The target here is the DUF4625 domain-containing protein from Bacteroidota bacterium, and the binder is a 93-residue minibinder. The target chain, possibly one domain of the full protein, is: MHKLTLYIAGSVQLLLLLFTSSCQSDDMNFVYPVEPEILSVEVSPLQVQEFSDSLLFTISYRDGDGDIGWPEGDSLPLYIKDIRLPDADRFFISPQAPLGSQISIEGQLNVHLPNTFRLGTGSQEITRFEVWLTDRAGHQSNVVLTEEVVIYE

The binder starts as: RRYIFSRTQVVLLSDGKVVILDLVDEDITVEDGEEREISARDRDGNEYNLTVEVEDGEASKVTLRNLDTDEELDAELLGGKKYFSEDYIDDAQ

Structure prediction before any mutation:
């Protein structure tokens, strides 16, 4: 976005038009922005028994240059944050496109969160999850808040 | 590989109870193949030792000892957890 804000001045506007023309060469095939985007997150089931049931996050995403995921497990680019807690759970994702390719991708990640728990003493609790991911260039996606999940005893 | 501890840990005890712990020290890291005893407090101010063994960058064995009662229970770390394996991912497109 800020790269295009140079439209403000006349000669700067001409330079931006020239850069825009160069970015439209036939050699570029980016259908989406190079920053990752989460299109939707579905969490299921919406009612779970603590310590017995897991949660499945169905995450739809797109990325303009396909740099989602890492070849080795030391990077944990997927964040699922239970809003009851200060810290997100983090997940390894393998590369979603061949390494070294620069292609736009759409994809779906089906991520299991194995542990469900209540923090208090009531018969049930309600939570929601914030979900985001980072790419290999360090860009952070938008954050998506899930539907409510009821966790019962 | 190594396990890096967040300041707040949620722990499931073998008796089914869940305890929210705040670690006393900051920036706690346990190297792969090692064990560390970590000082912690719950939200009521009770003091504990959380002992964690790490294998393959995961907490392979966890125990929690209450320093007032000397009770020690097997435990599992919940919340703020790091998942280094694709076992938690079904498919990607």
């Amino acid at each position: 976005m800020h790269k295009l804000t140079l439209y403000i001045a006349g000669s700067v506007q001409l330079l931006l038009l020239l850069f825009t023309s160069s970015c439209q060469s036939d050699d570029m095939n980016f259908v989406y922005p190079v920053e990752p985007e989460i299109l939707s997150v579905e969490v299921s089931p919406l009612q779970v028994q603590e310590f017995s049931d897991s949660l499945l996050f169905t995450i739809s995403y797109r990325d303009g240059d396909g740099d989602i995921g890492w070849p080795e497990g030391d990077s944990l680019p997927l964040y699922i944050k239970d809003i009851r807690l200060p810290d997100a759970d983090r997940f390894f994702i393998s590369p979603q496109a061949p390494l070294g390719s620069q292609i736009s991708i759409e994809g779906q990640l089906n991520v299991h969160l194995p542990n469900t728990f209540r923090l208090g003493t009531g018969s049930q609790e309600i939570t929601r999850f914030e979900v985001w991911l980072t790419d290999r260039a360090g860009h952070q996606s938008n954050v998506v808040l899930t539907e409510e999940v009821v966790i019962y005893e | 590989r190594r396990y890096i501890f967040s300041r707040t840990q949620v722990v499931l005890l073998s008796d089914g109870k869940v305890v929210i712990l705040d670690l006393v020290d900051e920036d706690i890291t346990v190297e792969d193949g090692e064990e560390r005893e970590i000082s912690a407090r719950d939200r009521d101010g009770n003091e504990y030792n959380l002992t964690v063994e790490v294998e393959d960058g995961e907490a392979s064995k966890v125990t929690l000892r209450n320093l007032d009662t000397d009770e020690e229970l097997d435990a599992e770390l919940l919340g703020g957890k790091k998942y280094f394996s694709e076992d938690y991912i079904d498919d990607a497109q």

In the starting model, two stretches of the binder do most of the touching. Near the N-terminus, binder Val10, Leu12, Val18 and Ile20 cover a greasy patch made of target Phe51, Leu85, Phe117 and Leu119, with binder Ser6 and Thr8 beside target Asp87 and Pro86. Near the C-terminus, binder residues 80 to 90 run along target strands 89–92 and 106–113. Binder Lys81, Tyr83, Tyr88 and Asp90 form backbone hydrogen bonds there, and the Tyr83 ring lies over target Asp89, Phe91, Leu113 and Pro114. Binder Leu78 sits between the two areas, against target Asn115 and Phe117.

Nothing below was measured: the structures are models, and each change in binding is a structure prediction model's own rating of that variant's interface. Each mutant is compared with the parent sequence, meaning the best design so far, and its edits are kept only if it is predicted to improve on that parent.

The first mutant is S6D + L12F + A92R. It is predicted to bind more weakly than the parent sequence. Before the edits, binder Ser6 hydrogen-bonds to target Asp87, Leu12 covers target Phe51, and Ala92 grazes target Gln96, Gln108 and Leu109. The model can't place the mutant reliably, so its new contacts are unknown. One plausible problem is that S6D would set an acid beside the target's acidic Asp87, but the three edits can't be separated.

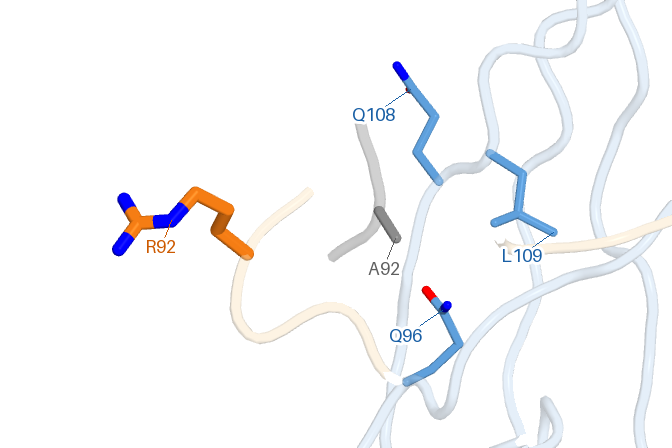
Close-up of A92R, with the variant laid onto the earlier design's pose, near target Gln96, Gln108 and Leu109; the old side chain is gray, the new one orange and the target's residues blue. Each close-up shows one of several predicted models, with close polar atoms joined by dashes; a bond that most other predictions lack is treated as absent in the text.

Next comes T8N + Y83L, which is predicted to be damaging. Binder Leu83 keeps only target Phe91 from the set Tyr83 covered, and the backbone hydrogen bonds to target Arg90 and Phe92 disappear. Asn8 only brushes target Asp87, where Thr8 had rested on Pro86. The binder also shifts, so that Gln9, Val11 and Leu13 touch the target while Val10 and Leu12 lose contacts. Leucine probably can't replace the broad aromatic face of tyrosine, though T8N may contribute.

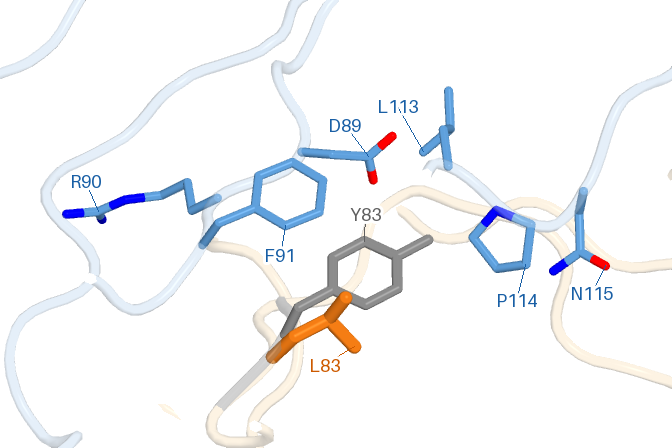
Close-up of Y83L with target Asp89, Arg90, Phe91, Leu113, Pro114 and Asn115.

The mutant V10A + D91E is expected to be a weaker binder. Binder Val10 touches target Leu85, Phe117 and Leu119, while Ala10 reaches only Phe117. Binder Asp91 grazes target Gln108, Leu109 and Asn110, and Glu91 holds no lasting contact. The binder moves, and Lys81 loses its backbone hydrogen bonds to target Asp89 and Arg90. The likeliest reason is that alanine is too small to fill the space valine occupied.

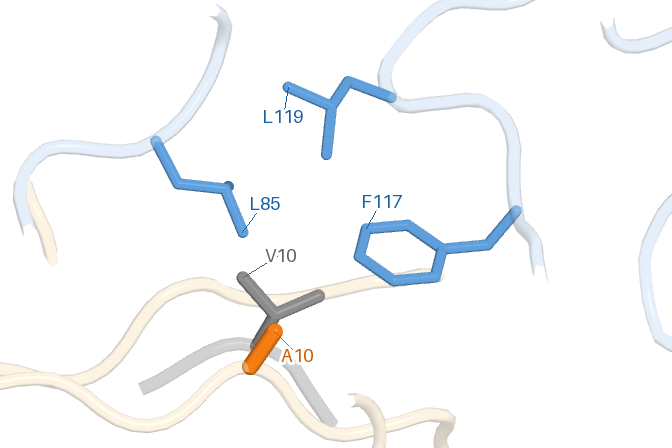
Close-up of V10A with target Leu85, Phe117 and Leu119.

With E76D + D91E, the edits are predicted to be neutral overall, about level with the parent sequence, and they are not carried forward. Binder Glu76 only grazes target Asn115, and Asp76 loses even that. Glu91 now hydrogen-bonds to target Ser94 and Gln96. Position 91 keeps its negative charge, which may be why the swap costs little here.

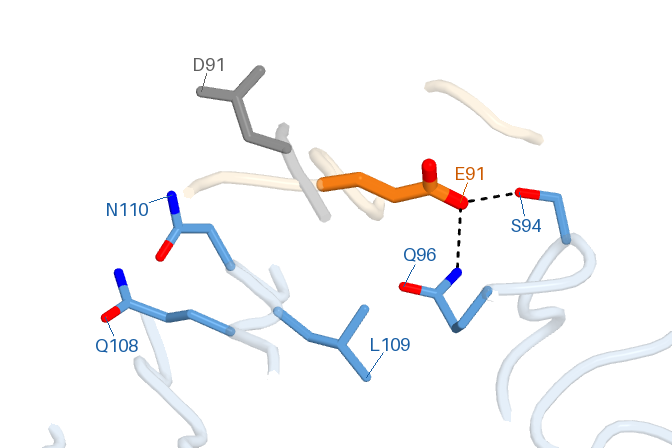
Close-up of D91E with target Ser94, Gln96, Gln108, Leu109 and Asn110.

The mutant I20L + E26D + I89L is predicted to bind more tightly, so all three edits join the parent sequence. The contacts don't explain it. Binder Leu20 trades a firm contact with target Leu119 for a light one with Leu85, Leu89 lets go of target Val111, and residue 26 touches nothing on the target before or after. The one listed gain is a hydrogen bond from binder Thr8 to target Asp87.

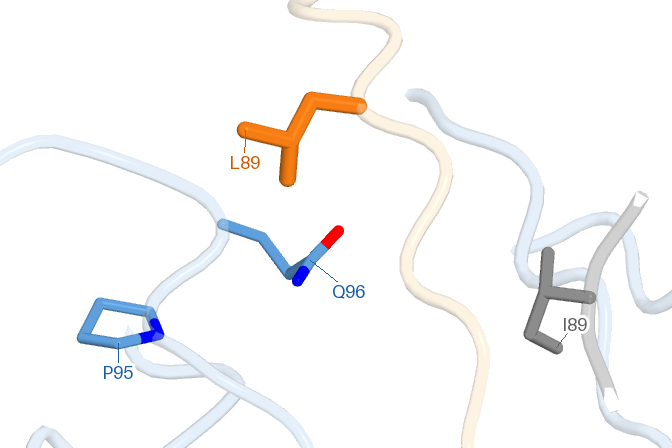
Close-up of I89L, with the old binder laid onto the new pose, near target Pro95 and Gln96.

R2K + G79S is predicted to be beneficial, and both edits are kept. Binder Arg2 had been forming a salt bridge with target Asp74, and Lys2 doesn't hold it. Gly79 only skimmed target Asp89, whereas Ser79 rests against target Phe117, and binder Val10 regains target Leu119. A plausible reason is that serine offers a side chain where glycine has none, but the pair was never split.

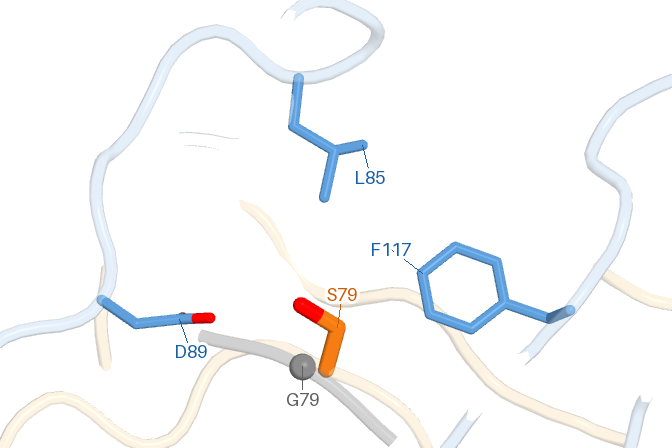
Close-up of G79S with target Leu85, Asp89 and Phe117.

For T8Y + L78K, binding is predicted to weaken severely. In the parent sequence, binder Leu78 covers target Phe51, Asn115 and Phe117 and makes a backbone hydrogen bond to Asn115; Lys78 keeps only Phe117. Tyr8 still touches target Pro86 and Asp87 but loses both of Thr8's hydrogen bonds to Asp87. A charged lysine is probably a poor substitute for leucine between two phenylalanines, though T8Y could share the blame.

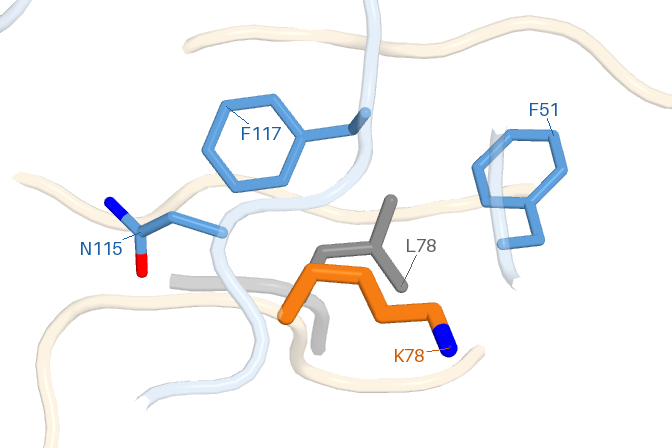
Close-up of L78K with target Phe51, Asn115 and Phe117.

V10P + F84Y + E86V is predicted to be strongly deleterious. In this parent sequence it is binder Phe84, rather than Tyr83, that lies over target Asp89, Arg90, Phe91 and Leu113 and pairs its backbone with Arg90 and Phe92. Tyr84 keeps only Phe91, and Val86 barely reaches target Phe92, which Glu86 had covered. Pro10 holds on to Phe117 but loses Leu85 and Leu119, and the whole binder shifts. Proline fits poorly inside a strand because it lacks a backbone NH, so V10P may do much of the harm.

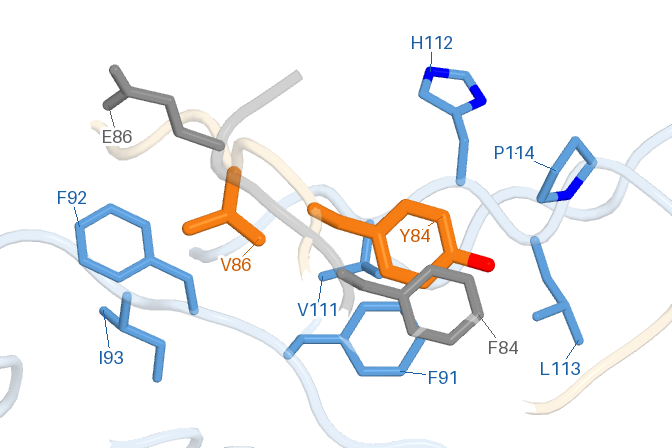
Close-up of F84Y and E86V with target Phe91, Phe92, Ile93, Val111, His112, Leu113 and Pro114.

Then there is L12I + L78Q + Y83Q, expected to be a far weaker binder. The parent sequence has binder Leu12 on target Phe51, Leu78 on Phe51, Asn115 and Phe117, and Tyr83 on Gly73 and Leu76. The model finds no dependable placement for the mutant, so there are no new contacts to compare. Two of the edits put polar glutamine where a largely greasy side chain had been, which is a likely cost, but the effects can't be assigned one by one.

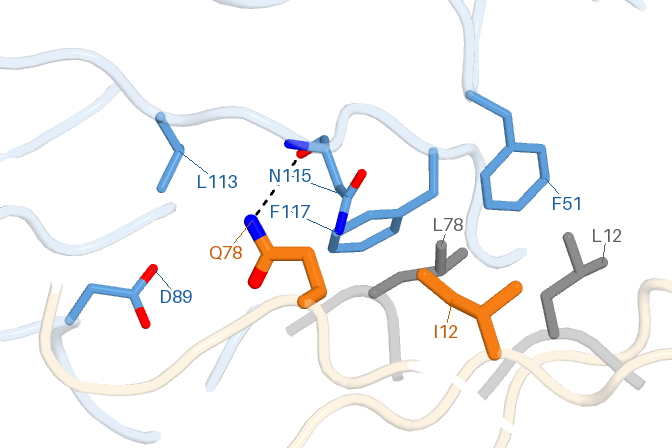
Close-up of L78Q and L12I with target Phe51, Asp89, Leu113, Asn115 and Phe117.

L20K + F84W is predicted to be disadvantageous. Binder Trp84 looks good on paper: it keeps every contact Phe84 made, adds target Pro114 and gains a hydrogen bond to target Asp89. Lys20, however, lies near target Arg84 as well as Leu85. Two positive charges close together may account for the loss, but no mutant tests either edit alone.

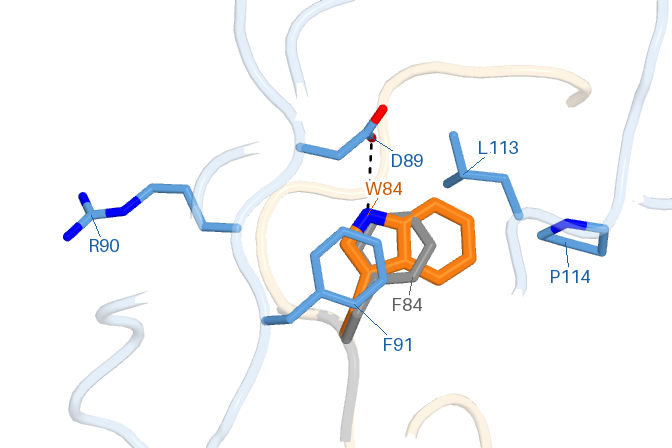
Close-up of F84W with target Asp89, Arg90, Phe91, Leu113 and Pro114.

The mutant V30I + E37T + F84Y is predicted to weaken binding. Binder residues 30 and 37 don't touch the target before or after. Tyr84 keeps the same neighbors as Phe84, target Asp89, Arg90, Phe91 and Leu113, along with the same backbone pairing, and binder Leu89 even picks up target Ile93. The contacts therefore give no reason for the drop.

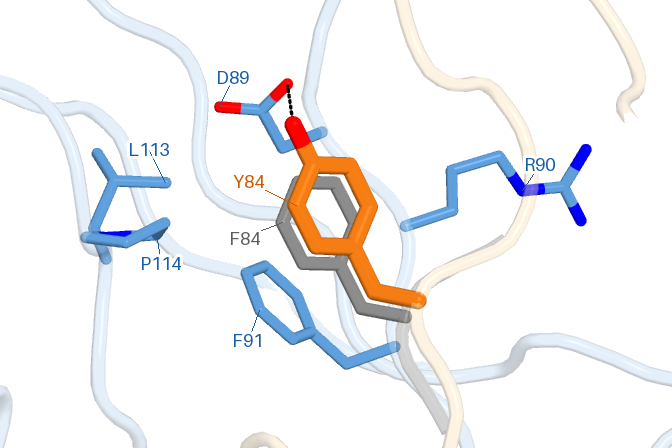
Close-up of F84Y with target Asp89, Arg90, Phe91, Leu113 and Pro114.

L77M + K82V is predicted to be deleterious. Binder Met77 grazes target Asn115 just as Leu77 did. Val82 sits more firmly on target Leu76 than Lys82, and binder Ser79 and Gly80 gain hydrogen bonds to target Asp89. Against that, Val10 loses target Leu119, Leu78 loses Phe51 and Tyr83 loses Leu76. Those lost greasy contacts may outweigh the gains.

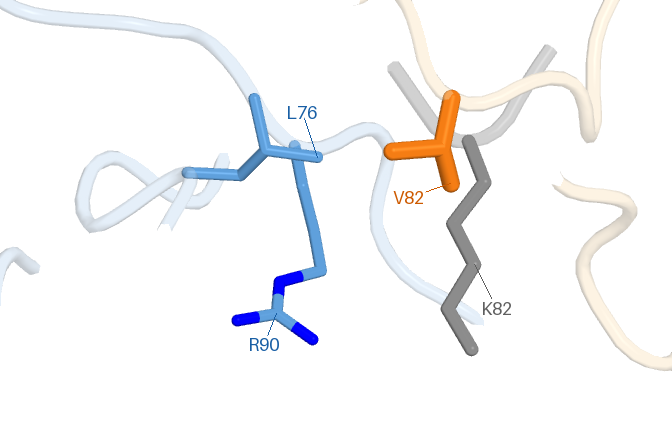
Close-up of K82V with target Leu76 and Arg90.

With K82R + D90E, the mutant is predicted to bind less tightly. Binder Arg82 touches target Leu76 but also sits close to target Arg90, positive against positive, which is a reasonable suspect. Glu90 keeps Asp90's backbone pairing with target Asn110 and adds a hydrogen bond to His112, so that edit shows no obvious fault.

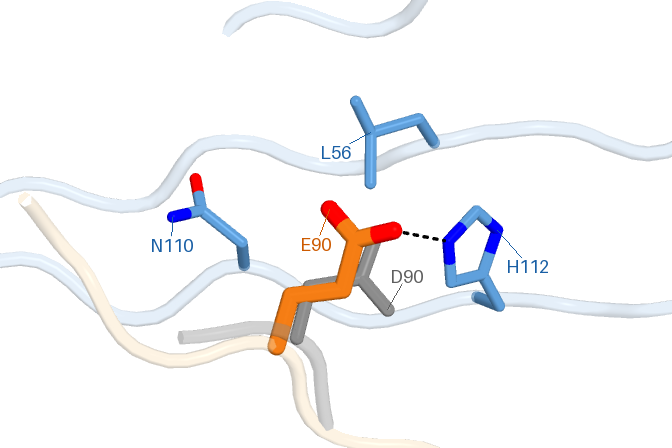
Close-up of D90E with target Leu56, Asn110 and His112.

L12D + E86A + A92I is predicted to be severely damaging. Binder Asp12 still lies against target Phe51, Ala86 no longer reaches Phe92, and Ile92 just grazes Gln96. The binder shifts, and Phe84 loses its backbone pairing with target Arg90 and Phe92. A charged acid is a poor partner for a phenylalanine ring, so L12D probably hurts, with the other two edits unresolved.

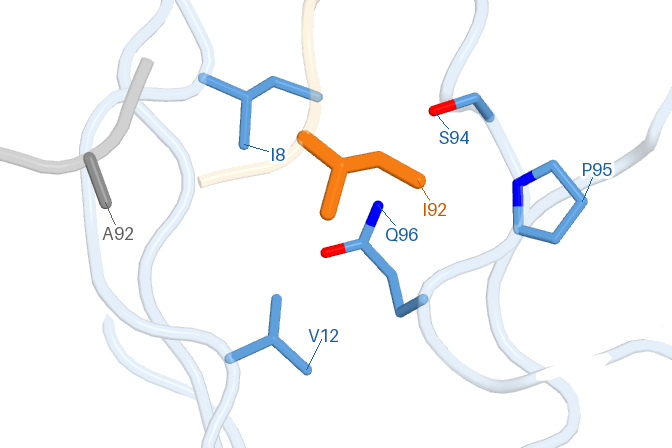
Close-up of A92I, with the old binder laid onto the new pose, near target Ile8, Val12, Ser94, Pro95 and Gln96.

The mutant L78H + K82D + Y83Q is expected to be a much weaker binder. It replaces binder Leu78 on target Phe51, Asn115 and Phe117, Lys82 beside Leu76 and Arg90, and Tyr83 on Gly73 and Leu76. Again the model gives no trustworthy placement. Swapping leucine for the more polar histidine in a greasy spot likely costs something, but the share of each edit is unknown.

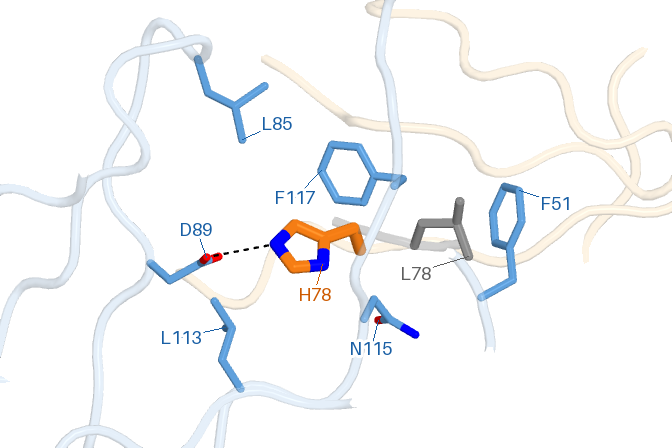
Close-up of L78H with target Phe51, Leu85, Asp89, Leu113, Asn115 and Phe117.

K82Q + L89V is predicted to strengthen binding, and both edits enter the parent sequence. Binder Gln82 rests on target Leu76, which Lys82 only skimmed. Val89 covers target Phe91, Leu109 and Val111, where Leu89 had made only light contacts. Binder Gly80 and Lys81 gain backbone hydrogen bonds to the target strand, while Leu78 gives up Phe51, Tyr83 gives up Leu76 and Phe84 gives up Asp89. The better greasy contact at Val89 is a plausible contributor.

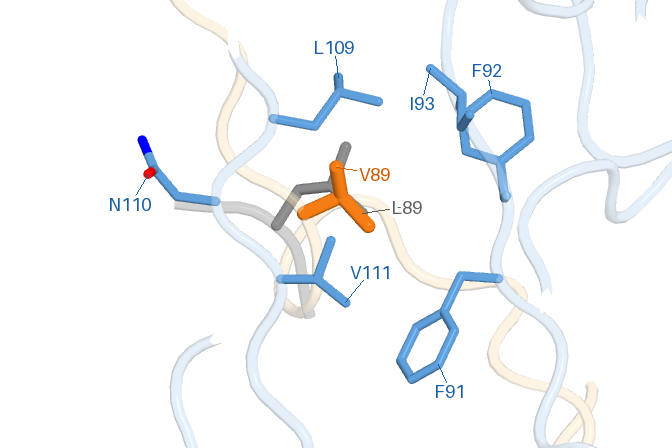
Close-up of L89V with target Phe91, Phe92, Ile93, Leu109, Asn110 and Val111.

That mutant is the best design overall, and it is predicted to bind far more tightly than the starting one. It carries R2K, I20L, E26D, G79S, K82Q and I89V relative to the start. In its model, binder Tyr83 is back over target Asp89, Arg90, Phe91, Leu113 and Pro114, while Phe84 sits on Gly73 and Leu76.

The final sequence is: RKYIFSRTQVVLLSDGKVVLLDLVDDDITVEDGEEREISARDRDGNEYNLTVEVEDGEASKVTLRNLDTDEELDAELLSGKQYFSEDYVDDAQ

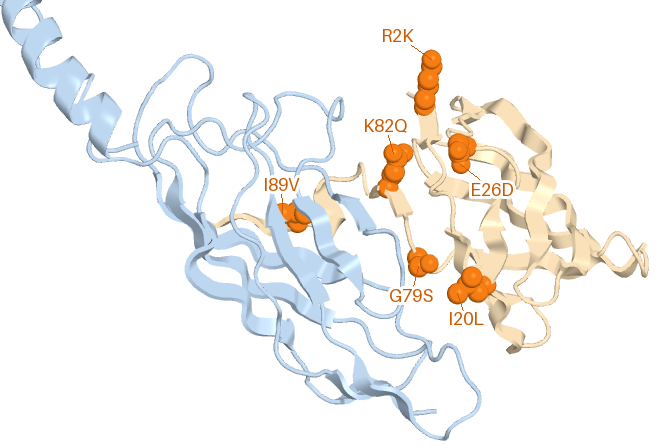
The whole final complex, with the target in pale blue, the binder in pale orange and the side chains that differ from the start as orange spheres.

So what does this target want from a binder? The predictions favor greasy side chains of the right size against target Phe51, Leu85, Phe117 and Leu119: valine at binder position 10, leucine at 12 and leucine at 78. Every replacement tried at these three sits in a losing mutant, and lysine, glutamine and histidine at 78 all come with large losses, though always alongside other edits. It looks wise to avoid charge at 12 and proline at 10.

The second need is an edge that pairs with target strand 89–92, with aromatic residues at 83 and 84. Leucine or glutamine at 83 never appears in a winning mutant. At 84, tyrosine and tryptophan also lose, but they can keep the phenylalanine contacts, so the case for phenylalanine is weaker. Valine at 89 suits the greasy surface of target Phe91, Leu109 and Val111.

Near target Arg90, neutral glutamine at 82 is favored over lysine, with the caveat that it arrived together with L89V; arginine, valine and aspartate there all sit in losing mutants. Threonine at 8 fits beside target Pro86 and Asp87, and adding an acid near Asp87 looks risky. An acid at 91 can hydrogen-bond to target Ser94 and Gln96, and glutamate there is tolerated in one mutant. Because most edits were tested in groups, single-edit versions would be the best next check.